Redesigning a minibinder against a Mut7-C RNAse domain protein

The target was a Mut7-C RNAse domain-containing protein from Desulfococcus, possibly a single domain of a larger chain. Its site combined helices, a short strand and loops, with aromatic and aliphatic side chains bordered by lysines and arginines.

Target sequence: MITTICFAVDSSLGKLCKWLRILGFDTILEDDFSASRRTALAKEGRCLLTRITALKNSPHDGRLIFIRANDPFEQLGQVITETGISIADVDLFSRCIRCNRTLSGVDRALVLNRVPDYIAETVDNFHQCAECGRIYWHGSHGNRMRRRVAQLFGLSDDNPSRQRMGDAEPG

Starting binder, 73 residues: SRKEEIERMWRIFERYLEALRRGEEEEAERLLEELFDLALDYDDDILINLIFQHYDDPEAMRRALEKMRREAQ

A model of the two together, with the target as the first chain:
């Protein structure tokens, strides 16, 4: 129903992988970026992200983006721009950063001794990775990271220029 | 080590707070990006959650990091 882009990144892009998982995207960190493996990943519909220079101009059956910058924030900005994902596609902290699995809700009584006391006292909703057991939560206001994410998408929460109807004349 | 990682995060966080207090927005932004980067490098779910979601709540951050520093003894 909702179409969500999925990624596969080469081993040099580990931080970008973690960022994409934080934003909620299914992202595989791939140690083997051989031609046969890339073909399989493309058949899964994954957008490939790589800094391997030899691949920059190589034929590829799916989407492949050569990542130019070294800085993870600039890398993430490039991905957003070139794939066209929008802030509506983002689901912060819905996916395990380590295991890439979707998180499940967990009773706070079961995790209170595993998080700082202040967090245990002020946060109502905890989630856990069923594979590795890592605990995740959202901040006290629920949306602090959203302001940061909006900046990545070039959005301002100020004036609504949304009244612009602008019909897109090509050009 | 874990202790060294937490101490480094603590020092950078204190510099971030000082930059904010002095109104040095570009320095504060650079320090915050360094905190994000290190939290991901250390691959610690507690630090990642704290830094990414509570960076603009100095009291929560200070209390949590101080507790983690003590426990890393």
């Amino acid at each position: 129903m909702i179409t969500t882009i999925c990624f596969a990144v080469d081993s040099s892009l580990g931080k970008l992988c973690k960022w994409l998982r934080i934003l909620g995207f299914d992202t595989i960190l791939e140690d083997d970026f051989s031609a046969s493996r890339r073909t399989a990943l493309a058949k899964e519909g994954r957008c490939l992200l790589t800094r391997i220079t030899a691949l920059k101009n190589s034929p590829h059956d799916g989407r492949l983006i050569f990542i130019r910058a070294n800085d993870p924030f600039e890398q993430l900005g490039q991905v957003i721009t070139e794939t066209g994902i929008s802030i509506a596609d983002v689901d912060l902290f819905s996916r395990c950063i380590r295991c890439n699995r979707t998180l499940s809700g967990v009773d706070r009584a079961l995790v209170l001794n595993r998080v700082p006391d202040y967090i245990a006292e002020t946060v109502d909703n905890f989630h856990q990775c069923a594979e590795c057991g890592r605990i995740y939560w959202h901040g006290s206001h629920g949306n602090r990271m959203r302001r940061r994410v909006a900046q990545l998408f070039g959005l301002s929460d100020d004036n609504p220029s949304r009244q612009r109807m602008g019909d897109a004349e090509p050009g | 080590s874990r202790k060294e990682e937490i101490e480094r995060m603590w020092r950078i966080f204190e510099r971030y707070l000082e930059a904010l207090r002095r109104g040095e927005e570009e320095e504060a932004e650079r320090l915050l990006e360094e905190l994000f980067d290190l939290a991901l490098d250390y691959d610690d779910d507690i630090l990642i959650n704290l830094i990414f979601q509570h960076y603009d709540d100095p009291e929560a951050m200070r209390r949590a990091l101080e507790k983690m520093r003590r426990e890393a003894q």

All structures and binding effects described here were computed, not measured. Each candidate carried several replacements in the binder and was compared with the reference, the best design up to that point.

F52V/A60L was predicted to leave the stability of the complex about unchanged. In the binder's third helix, F52 had touched target W19, I22, F93 and M145, while the smaller valine reached only F93 and M145. In the fourth helix, leucine added target I119 to alanine's contact with Y118. Loss and gain may have offset each other, and the starting design remained the reference.

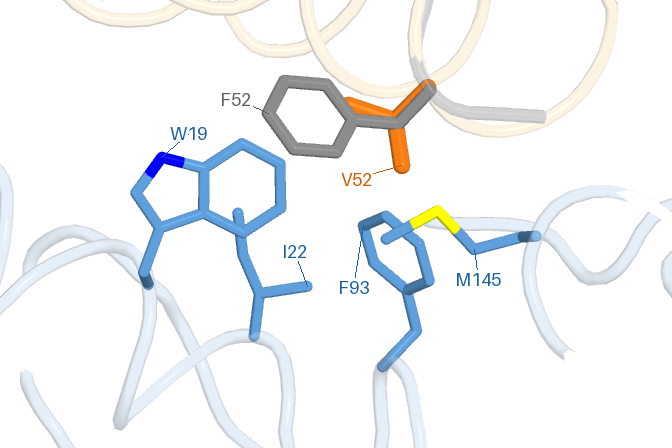
F52V beside target W19, I22, F93 and M145, with the old side chain gray, the new one orange and target residues blue. These views use one predicted model apiece and draw its polar contacts as dashes; the text goes by what most predictions agree on, which may be fewer bonds.

With Q53Y/H54F, the modelled interface deteriorated. In the third helix, Q53 had hydrogen-bonded to the backbone of target W137 and G139, and H54 to W137. Tyrosine instead lay against target I119, V123 and W137, while phenylalanine found no steady partner. The new nonpolar contacts apparently did not make up for the losses, and the pair was dropped.

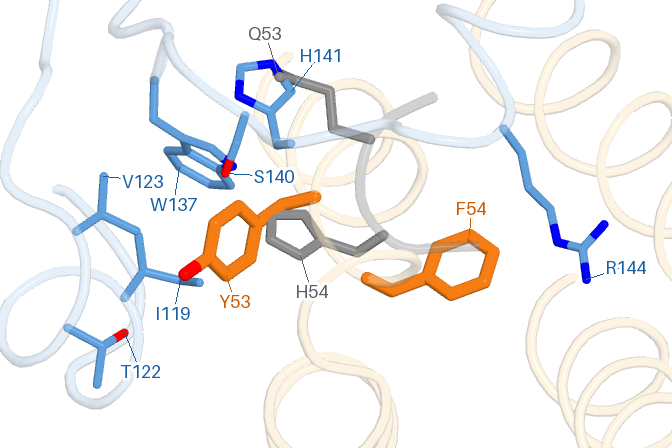
Q53Y/H54F near target I119, V123 and W137.

E29K/L40I/N49A was predicted to destabilize the complex strongly. Reversing the charge at position 29, in the second helix, removed a salt bridge to target R148, a plausible cost. Isoleucine preserved L40's contacts with target K18 and W19. Alanine still touched target W137 but lacked N49's hydrogen bonds to the backbone of I135 and W137. The effects could not be separated, and none of the replacements was kept.

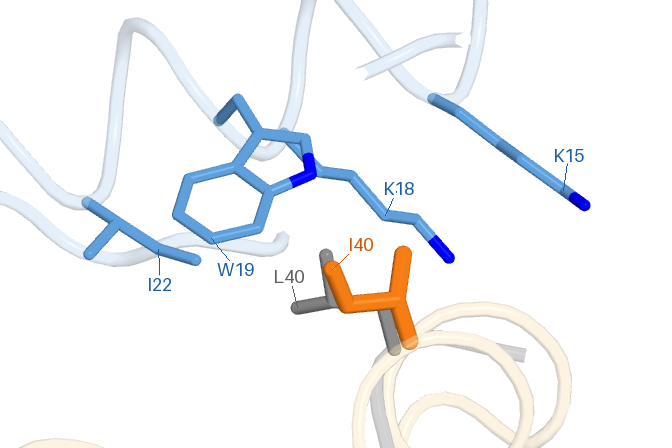
L40I with target K15, K18, W19 and I22.

Q53Y/A60M/A64M was expected neither to help nor to hurt appreciably. This time tyrosine stayed where glutamine had been, against target F93, H138 and G139, but without the hydrogen bonds. M60 touched target Y118 just as alanine had, and M64 lost the contact with target P116. The extra bulk brought no evident benefit, so the reference stood.

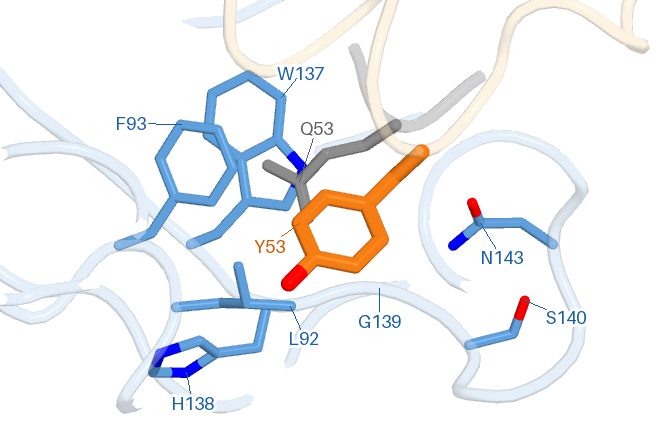
Q53Y alongside target F93, H138 and G139.

F36Y/D45S/A64T was predicted to stabilize the complex. In the second helix, tyrosine retained phenylalanine's contacts with target W19 and F73 and traded R148 for M145. Early in the third helix, serine stayed against target R134, gaining Y136 but losing a hydrogen bond to the I135 backbone. Threonine kept alanine's contact with target P116. Elsewhere, binder Y16 formed a hydrogen bond and E25 a salt bridge with target R144, so the benefit may have been partly indirect. This candidate became the reference.

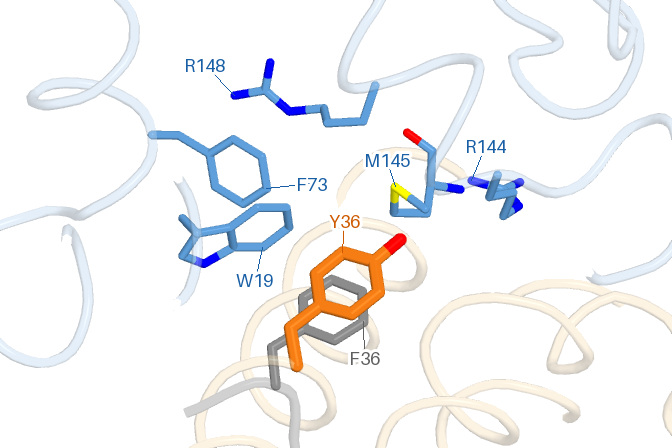
F36Y among target W19, F73, M145 and R148.

The modelled interface improved with E33R/N49S. Arginine gave up E33's salt bridge to target R148, but kept F73 and reached L152. Serine retained only target W137 from asparagine's partners, and lost the hydrogen bond to its backbone. Binder Y16 and E25 let go of target R144, while Y36 gained contacts with target R148 and L152, including a hydrogen bond to the arginine. Closer seating of the second helix may have outweighed the losses. Both replacements were carried forward.

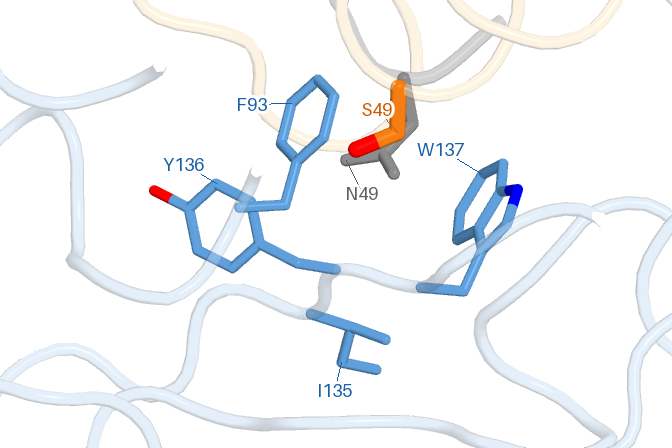
N49S next to target F93, I135, Y136 and W137.

L50I/F52M/Q53Y/K67E was expected to help. In the third helix, isoleucine kept target W137 but released I119. The flexible M52 held target W19, F93 and M145, exchanging L92, V149 and L152 for R148. Y53 gave up glutamine's hydrogen bonds and spread across target I119, V123, W137, H138 and M145. In the fourth helix, E67 replaced a salt bridge to target D117 with hydrogen bonds to the backbone of D117 and Y118, despite the nearby like charge.

Since Q53Y had also appeared in a neutral and an unfavorable candidate, any benefit from it probably depended on its neighbors. All four replacements entered the new reference.

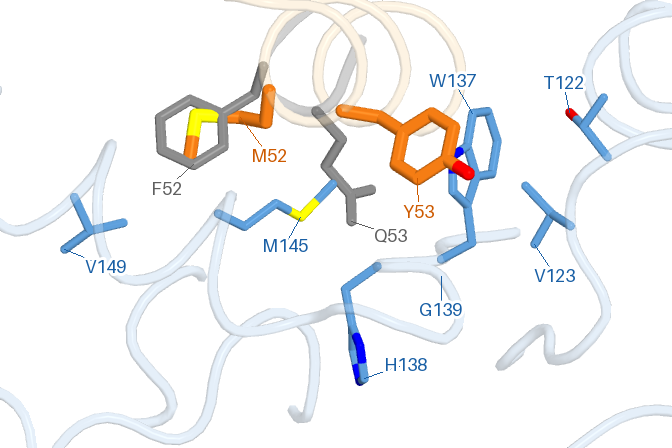
Q53Y/F52M with target V123, W137, H138 and M145.

R33K/Y36K/I46L/R63V was expected to hurt badly. K33 formed a salt bridge with target D71 but lost L152. K36 abandoned tyrosine's contacts with target W19, F73, R148 and L152 and put a positive charge near R148, a likely liability. Leucine kept target W137 but lost I135, while valine, like R63, touched Y118. The binder shifted on the target, and the candidate was set aside.

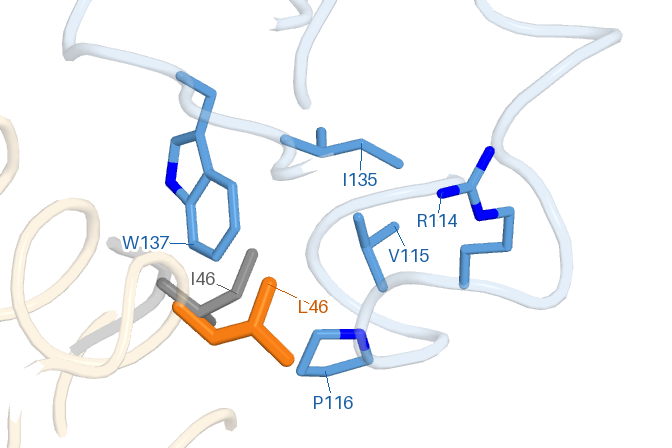
I46L near target P116, I135 and W137.

Y36F/S45E/I46V/E67V made the modelled interface deteriorate sharply. Without its hydroxyl, residue 36 could not hydrogen-bond to target R148, and it also lost F73. E45 gained a salt bridge to target R134 but lost the hydrogen bond to the I135 backbone that serine made in this reference. V46 left target I135 and W137 for P116, and V67 had no lasting contact. The binder again moved, perhaps because several anchors were lost together. The reference was retained.

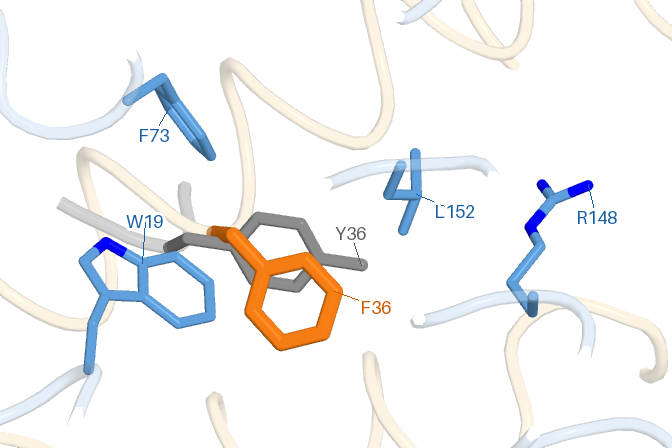
Y36F facing target W19, F73, R148 and L152.

For D37E/S45D, the prediction was a much less stable complex. D37 had only grazed the target, whereas the longer glutamate formed a salt bridge with target K15 and touched F73, though it also approached the acidic D71. D45 gained a salt bridge to target R134 and a hydrogen bond to Y136 but lost the one to I135. Binder R33, I46 and Y53 lost target L152, I135 and I119, respectively. The new charge pairs may have come at the expense of nonpolar fit, and neither replacement was adopted.

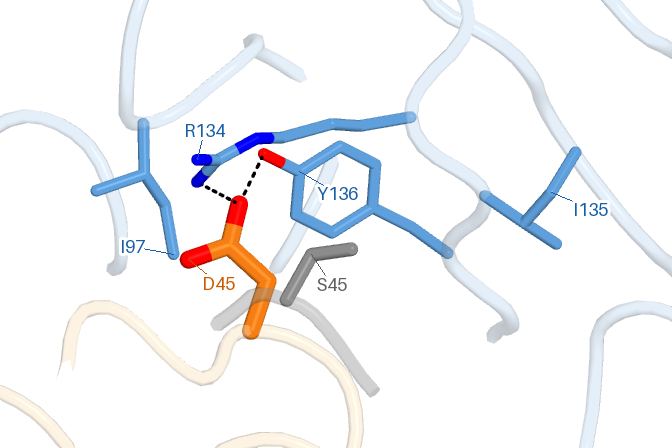
S45D beside target I97, R134, I135 and Y136.

D41P/Y55F/D56S was predicted to destabilize the complex severely, and its binding arrangement could not be modelled with confidence. In the reference, D41 formed a salt bridge with target K15. In the loop after the third helix, Y55 hydrogen-bonded to the backbone of target R144, and D56 paired with that arginine's charge. The replacements removed the polar groups suited to these roles, and proline could have disturbed the second helix, but the cause remained uncertain. The candidate was discarded.

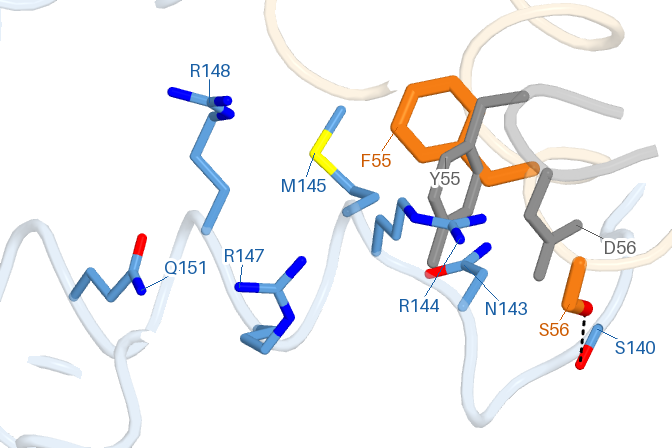
Y55F/D56S near target R144, R147 and R148.

The modelled interface deteriorated greatly with L32A/L40Y. L32 had only brushed target R148, and alanine made no steady contact. Tyrosine kept L40's contacts with target K18 and W19 and added K15. However, the binder shifted, R33 and Y36 lost target L152, and Y36 lost its hydrogen bond to R148. Either the larger ring or the loss of leucine's bulk at 32 may have unseated the second helix. The reference did not change.

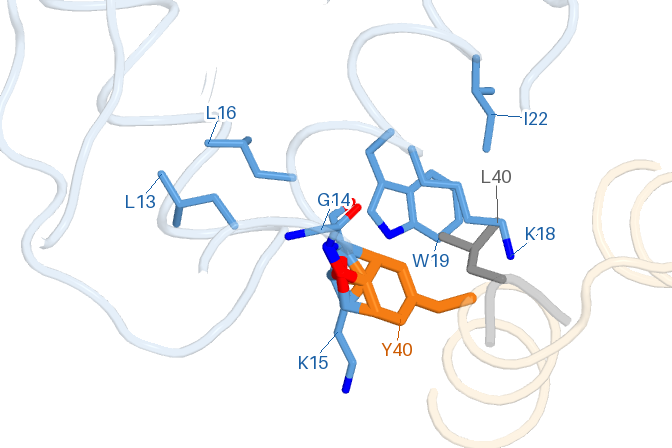
L40Y against target K15, K18 and W19.

R33Q/T64A was expected to hurt. Glutamine kept target F73 but, being shorter than arginine, may have been unable to reach L152. Alanine touched target P116 and I119 just as threonine had. Farther away, binder Y53 lost target I119 and V123, and H54 lost Y118, changes that the local contacts did not explain. Neither replacement was kept.

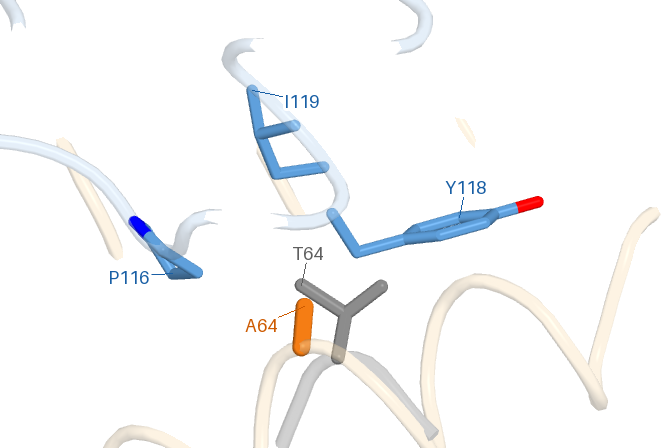
T64A with target P116, Y118 and I119.

E29R/R63N was predicted to destabilize the complex. R29 touched target G154 in place of glutamate's salt bridge to R148, and N63 scarcely reached target Y118. Binder Y36 also lost its hydrogen bond to target R148. Together with the earlier E29K candidate, this suggested that a positive charge at 29 suited the site poorly. The reference stayed in place.

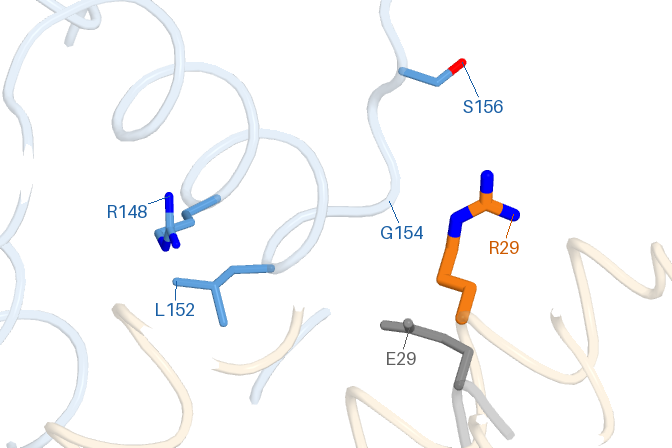
E29R near target R148, L152 and G154.

With Y36F/D43V/I50F/M68G, the modelled interface deteriorated markedly. F36 kept only target W19. In the loop before the third helix, valine preserved a backbone hydrogen bond to target R134 but could not replace D43's salt bridges to K18 and R98. F50 added target I119 while binder Y53 lost it, hinting at competition for space. Glycine removed a marginal contact with target P116. This set was not carried forward.

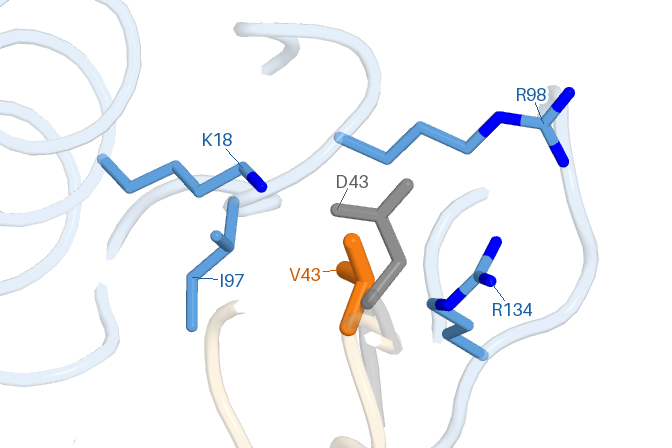
D43V among target K18, I97, R98 and R134.

The best design overall carried E33R/F36Y/D45S/N49S/L50I/F52M/Q53Y/A64T/K67E. It was predicted to form a far more stable complex than the starting binder, with a confidently modelled interface.

Final sequence: SRKEEIERMWRIFERYLEALRRGEEEEAERLLRELYDLALDYDDSILISIIMYHYDDPEAMRRTLEEMRREAQ

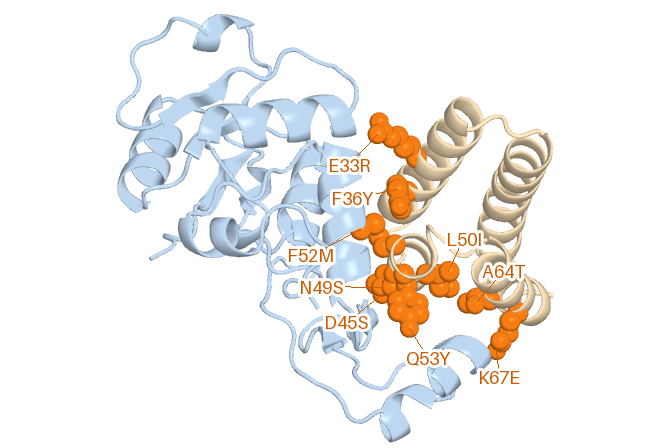
The whole final complex, with the target pale blue, the binder pale orange and side chains that differ from the start as orange spheres.

Because no replacement was tried alone, the predictions favored combinations rather than proven individual choices. In the binder's second helix, they favored R33 and Y36 against target F73 and L152, with the tyrosine hydrogen-bonding to R148, and a leucine at 40 beside target K18 and W19. In the third, they favored small serines at 45 and 49, isoleucines at 46 and 50 against target W137, and M52 and Y53 covering the nonpolar surface from target W19 and F93 to I119 and V123.

Around that core, the favored design had acidic side chains at 29, 41, 43 and 56 facing the target's lysines and arginines, Y55 bonding to the backbone of target R144, and T64 and E67 along target P116 to I119. The predictions argued against positive charge at 29 or 36, a bulky ring at 40, stripping polar groups from the binder's loops, and adding salt bridges around 37 and 45 at the cost of nonpolar contacts.